Substitutions in a minibinder against a polyketide cyclase

The target is a polyketide cyclase from Pseudomonadota, or possibly one domain of it.

Target sequence: MSINNLETVKKYFKYCVDGKDAERVKEYFDKDVIIHRPDCDAPVHGVENFKKALLEHVINRYESIETTFSKEVVTDDVVVVHLKHVARGSNTWHGFDVHGKDVTWTALTYFRFNVEGKVEEEIVERNELFMAKQVGIIDYQ

Starting binder sequence: MSGEISIEALMRRMAIILEKLKDFDKEQAIEILRAYYEHVASSLEFYEAFGIEEGIEELKAALEAIRDAIEKLESS

All structures and changes in binding described here come from computation, not from experiment.

The first mutant, Ala35Leu, far outperforms the starting design in silico. In the binder's second helix, Ala35 touches only target Leu108, whereas leucine also reaches target Lys71. The longer nonpolar side chain probably fills space that alanine leaves empty against the target's strands. This mutant becomes the current lead.

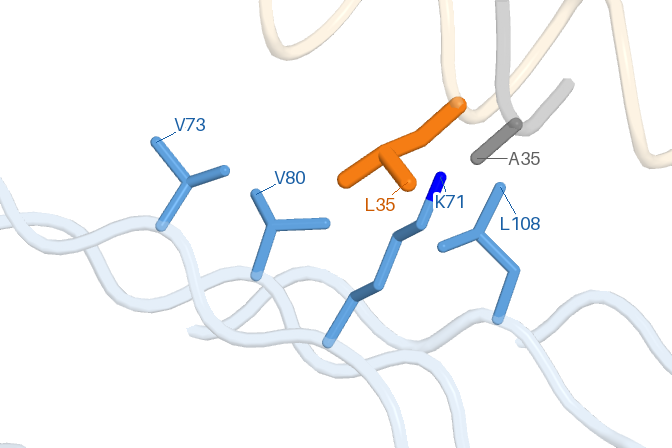
Ala35Leu, with the old side chain in gray, the new one in orange, and target Lys71, Val73, Val80 and Leu108 in blue. Throughout, dashed lines are the polar contacts of just the one model drawn; the discussion ignores those that don't recur across predictions.

Ser43Lys + Lys72Glu is superior to the current lead by the score. Binder Ser43, in helix 2, has no lasting partner, but lysine there forms a salt bridge with target Glu128. Position 72, in helix 3, makes no stable target contact either way. The bridge is the likelier explanation, though neither substitution is tested alone. Both are carried forward.

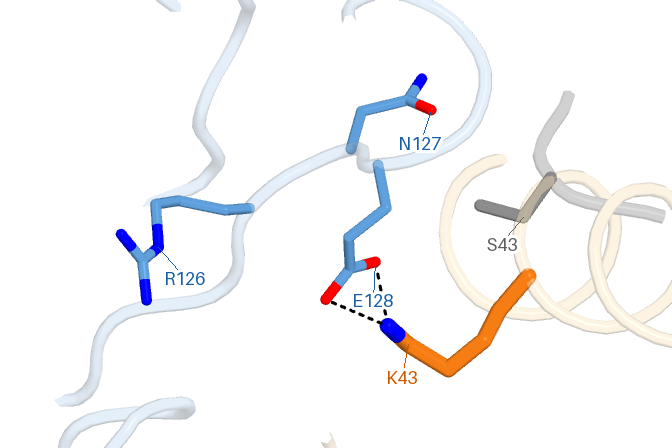
Ser43Lys beside target Arg126, Asn127 and Glu128.

With Arg13Met + Ile16Val, both in helix 1, the design is less likely to bind, by the model. Binder Arg13 lies against target His36, Pro38 and Ile123 and pairs with target Glu125. Uncharged methionine loses that salt bridge and meets target Leu108, Tyr110 and Ile123 as the binder shifts. Valine touches the latter two, where Ile16 made only glancing contact, but this apparently does not compensate.

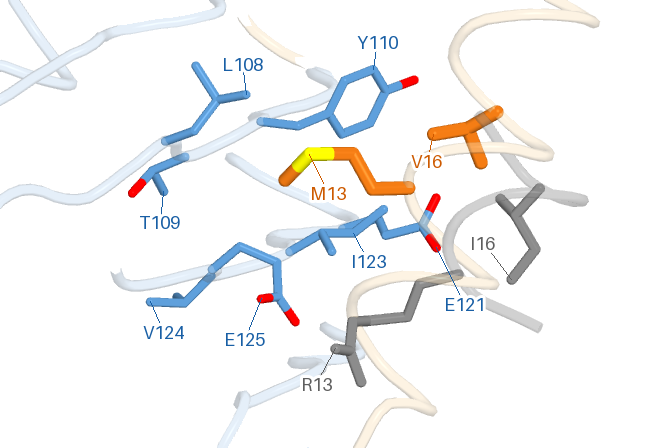
Arg13Met + Ile16Val with target Leu108, Tyr110, Ile123 and Glu125.

Lys20Tyr + Lys43Arg underperforms the current lead in silico. In helix 1, tyrosine trades the salt bridge between binder Lys20 and target Glu121 for a hydrogen bond and broader packing. Binder Arg43 pairs with target Glu125 instead of Glu128, while binder Arg13 loses much of its packing. The two arginines may be competing for one acidic site.

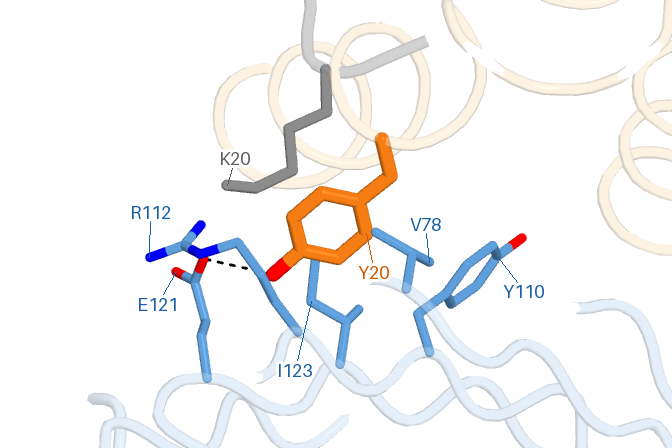
Lys20Tyr among target Val78, Tyr110, Arg112, Glu121 and Ile123.

By the score, Ser6Arg + Arg13Tyr is far inferior. In the binder's opening loop, position 6 exchanges a hydrogen bond to target Asp41 for a salt bridge with target Glu128. Tyrosine at 13 still touches target His36 and Ile123 but gives up Pro38 and Glu125, suggesting that bulk cannot replace arginine's charge.

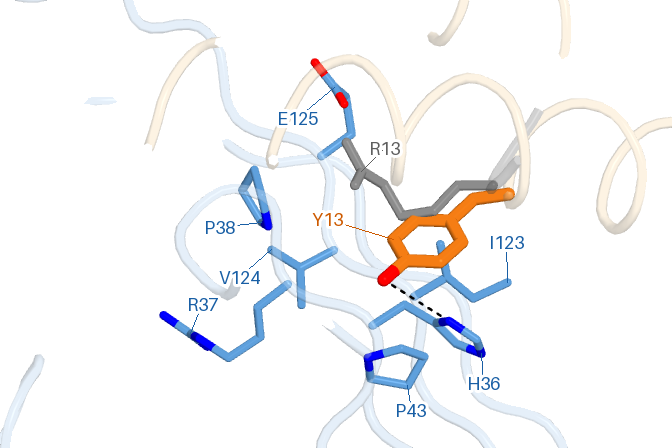
Arg13Tyr near target His36, Pro38, Ile123 and Glu125.

Ile17Met + Phe46Met performs about the same as the current lead in silico. Methionine at 17, in helix 1, rests on target Tyr110 and Ile123 just as isoleucine does. At 46, in helix 2, it keeps target Leu129 and Ala132 and adds Trp93 and Glu128. However, binder Lys43 loses its salt bridge and binder Phe50 leaves target Ile138. Gains and losses may cancel, and neither substitution is kept.

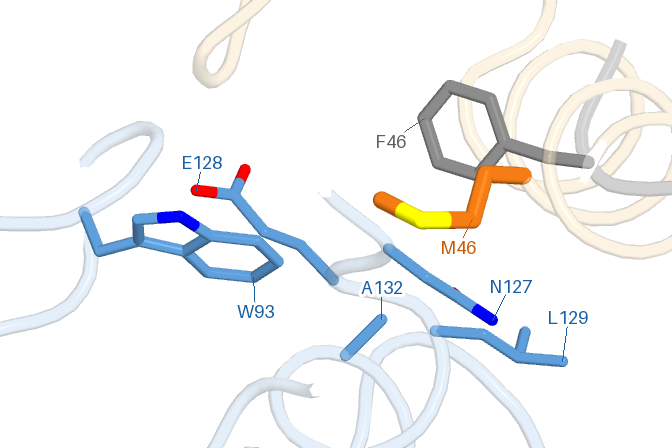
Phe46Met with target Trp93, Glu128, Leu129 and Ala132.

The model rates Arg13Met + Tyr36Lys much less likely to bind. Position 13 loses its salt bridge to target Glu125, and the new lysine in helix 2 takes that partner, giving up tyrosine's contact with target Leu108. Supplying the charge from another position seems not to make up for the two original side chains.

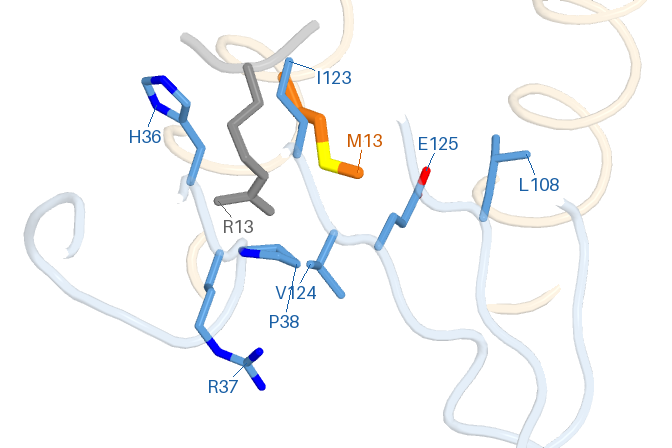
Arg13Met beside target His36, Pro38, Ile123 and Glu125.

Glu31Asp + Tyr36Phe, both in helix 2, underperforms by a wide margin in silico. Position 31 leaves target Val73 for a salt bridge with target Lys71, while phenylalanine keeps target Leu108 and also touches Glu125. Binder Arg13 slips off target Pro38, but the contacts do not readily explain so large a drop.

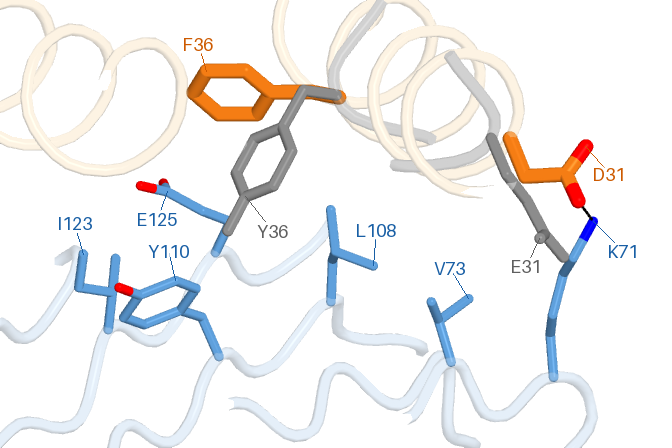
Glu31Asp + Tyr36Phe with target Lys71, Val73, Leu108 and Glu125.

Lys20Ala + Asp25Pro is inferior by the score. Alanine still touches target Tyr110 and escapes the like charge of target Arg112, but it forfeits the salt bridge to target Glu121. Binder loop position 25 has no regular partner before or after. The lost bridge is a plausible cause, although proline could also strain the loop.

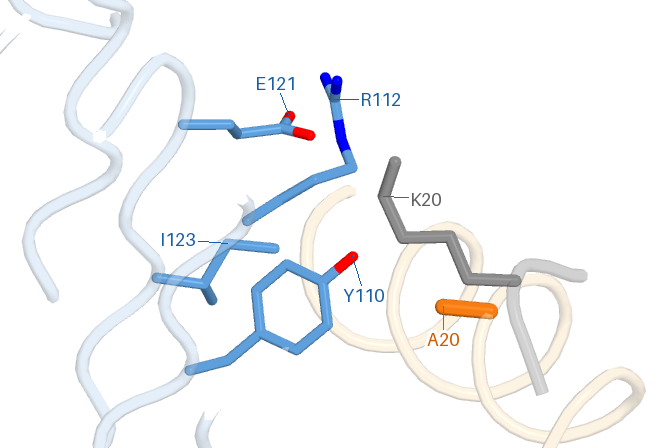
Lys20Ala near target Tyr110, Arg112, Glu121 and Ile123.

The single substitution Leu35Val makes binding far less likely, by the model. Valine touches target Lys71 and His82 as well as Leu108, leucine's partner in the current lead, so a longer list of neighbors need not mean a better fit. Being shorter and branched near the backbone, valine probably fills the site less well and suits the helix less.

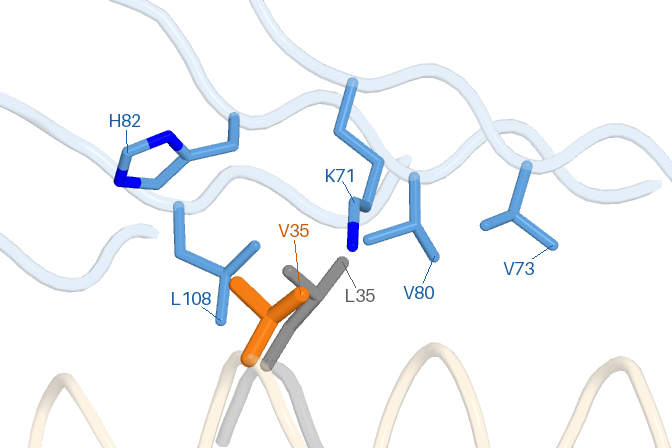
Leu35Val among target Lys71, Val80, His82 and Leu108.

In silico, Lys20Glu + Tyr36Arg greatly underperforms the current lead. The model cannot place this mutant reliably, so its contacts are unknown. Glutamate at 20 would presumably repel target Glu121, lysine's former partner, and arginine at 36 would put a charge where tyrosine covers nonpolar target Leu108.

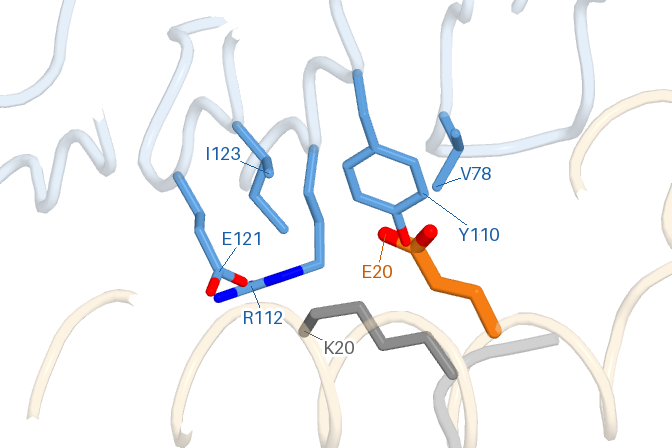
Lys20Glu, laid onto the current lead's pose, with target Tyr110, Arg112 and Glu121.

Leu35Met + Phe50Met is far superior by the score. Where binder Leu35 touches target Leu108, methionine spans target Lys71, Val80, His82 and Leu108. At the far end of helix 2, Met50 keeps phenylalanine's contacts with target Ile137 and Ile138. Elsewhere, binder Arg12 gains a salt bridge to target Asp41, and binder Ser42 loses a hydrogen bond to target Asn127. A long, flexible chain at 35 may fit the strands best, but the credit cannot be divided. This mutant becomes the current lead.

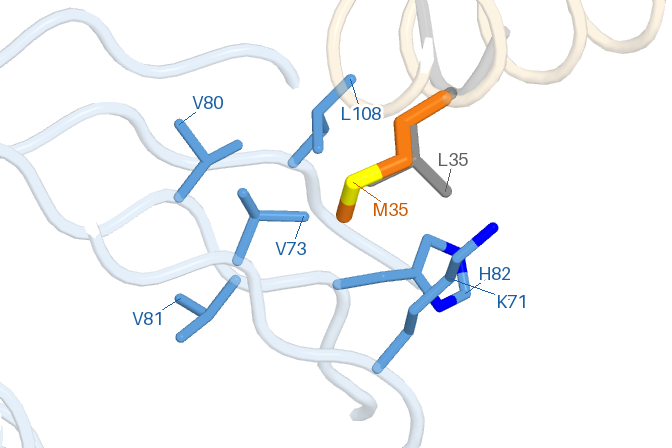
Leu35Met among target Lys71, Val80, His82 and Leu108.

Against this lead, Ile5Lys + Tyr36Val is much less likely to bind, by the model. Binder Ile5 lies along the target loop from Pro38 to Asp41, with a backbone hydrogen bond to Pro38. Lysine retains only Asp41, with which it forms a salt bridge. Valine at 36 scarcely reaches target Leu108, so both sites appear to lose useful packing.

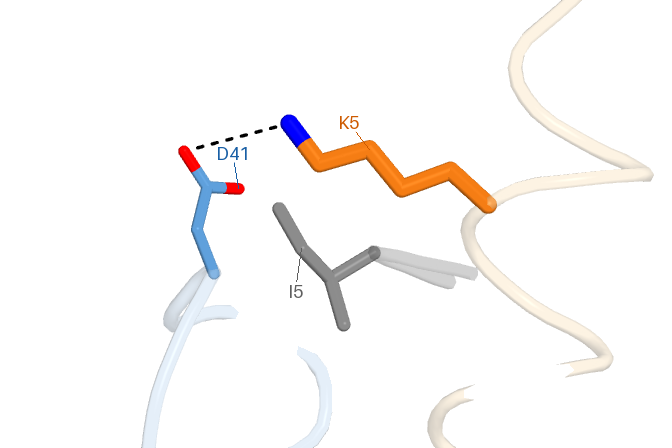
Ile5Lys beside target Asp41, with the old binder laid onto the new pose.

Glu4Ala + His39Ser underperforms in silico. Alanine removes a negative charge near target Glu125 and Glu128 but finds no partner, and the binder's opening loop loses backbone hydrogen bonds to the target. In helix 2, His39 contacts target Leu108 and Glu125 and hydrogen-bonds to Asn127, whereas serine only grazes the first two. These losses seem to outweigh any relief from repulsion.

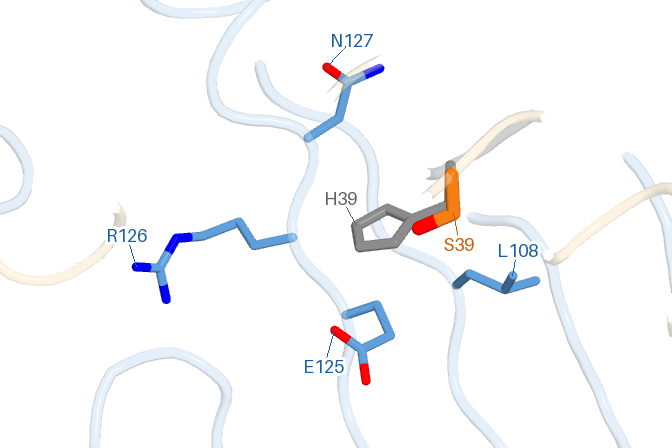
His39Ser with target Leu108, Glu125, Arg126 and Asn127.

The score marks Arg13Ile + Glu45Phe as greatly inferior. Isoleucine sits against target His36, Arg37 and Ile123 but cannot pair with Glu125. In helix 2, phenylalanine keeps position 45's contact with target Leu129 but drops its salt bridge to target Lys133. Both substitutions deprive a target charge of a partner, which is probably costly.

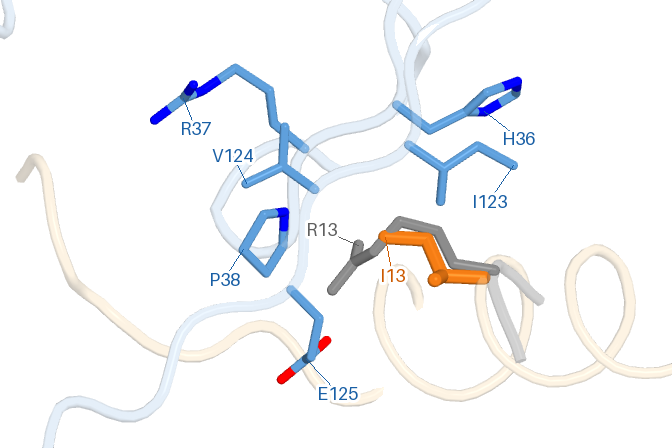
Arg13Ile near target His36, Arg37, Ile123 and Glu125.

Arg13Met + Met35Asp heavily underperforms in silico. The binder shifts, and its Met13 lies on target Leu108, Tyr110 and Glu125 without a salt bridge. Aspartate at 35 makes polar bonds to target Lys71 and His82 but abandons Val80 and Leu108. A short, charged side chain is likely a poor match for that partly nonpolar patch.

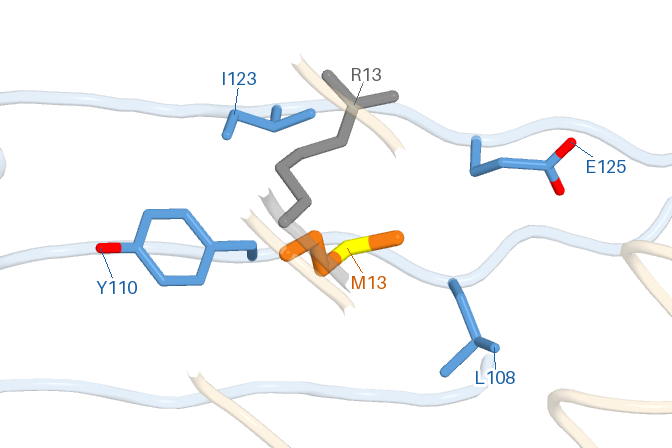
Arg13Met with target Leu108, Tyr110, Ile123 and Glu125, the old binder laid onto the new pose.

By the model, His39Ser + Ala49Tyr is less likely to bind than the current lead. Tyrosine, in helix 2, keeps alanine's contact with target Ile138 and adds a hydrogen bond to its backbone. Serine again loses histidine's bonds to target Asn127. Both mutants containing Ser39 fall behind, which points toward a role for histidine without isolating it.

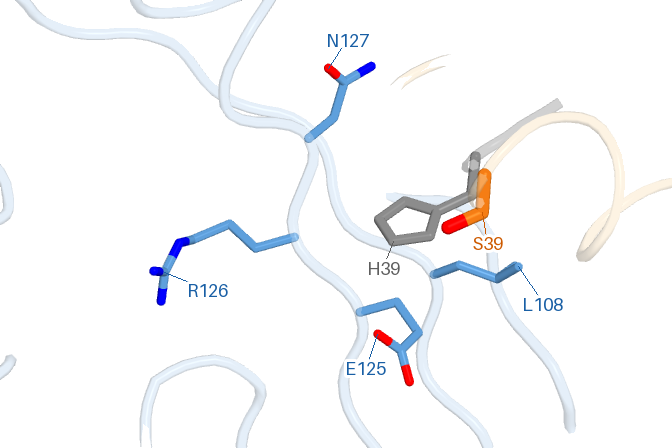
His39Ser beside target Leu108, Glu125 and Asn127.

The best design overall carries Ala35Met + Ser43Lys + Phe50Met + Lys72Glu, and it far outperforms the starting design in silico.

Final binder sequence: MSGEISIEALMRRMAIILEKLKDFDKEQAIEILRMYYEHVASKLEFYEAMGIEEGIEELKAALEAIRDAIEELESS

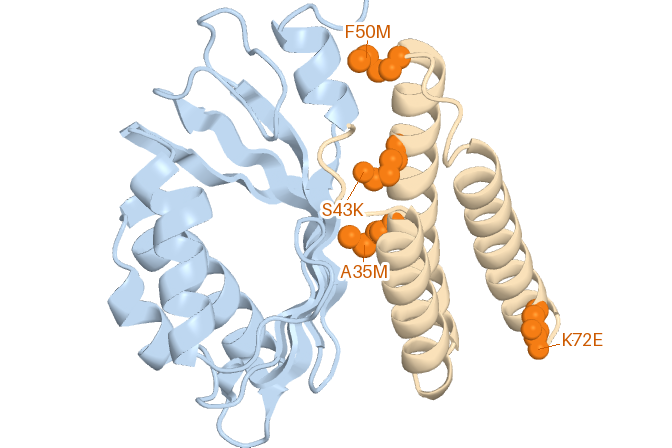
The whole final complex, with the target in pale blue, the binder in pale orange and the side chains that differ from the start as orange spheres.

The predictions favor a binder that covers the target's nonpolar strand residues and pairs with the acidic residues beside them. The clearest preference is at binder position 35, where a long nonpolar side chain, leucine or methionine, suits the patch around target Leu108. Alanine and valine do far worse than leucine there. Positive side chains are favored at binder positions 13, 20 and 43, with arginine facing target Glu125 and lysines facing target Glu121 and Glu128, although this evidence comes from paired substitutions.

With the same caveat, the predictions favor keeping binder Tyr36 on target Leu108, binder His39 bonded to target Asn127, and binder Ile5 along the loop at target Pro38. Binder positions 17, 46 and 50 appear to accept methionine as well as their original nonpolar residues. The changes to avoid are shortening or charging the side chains at 35 and 36, replacing Arg13 with an uncharged residue, and giving up an existing salt bridge merely to touch more of the target.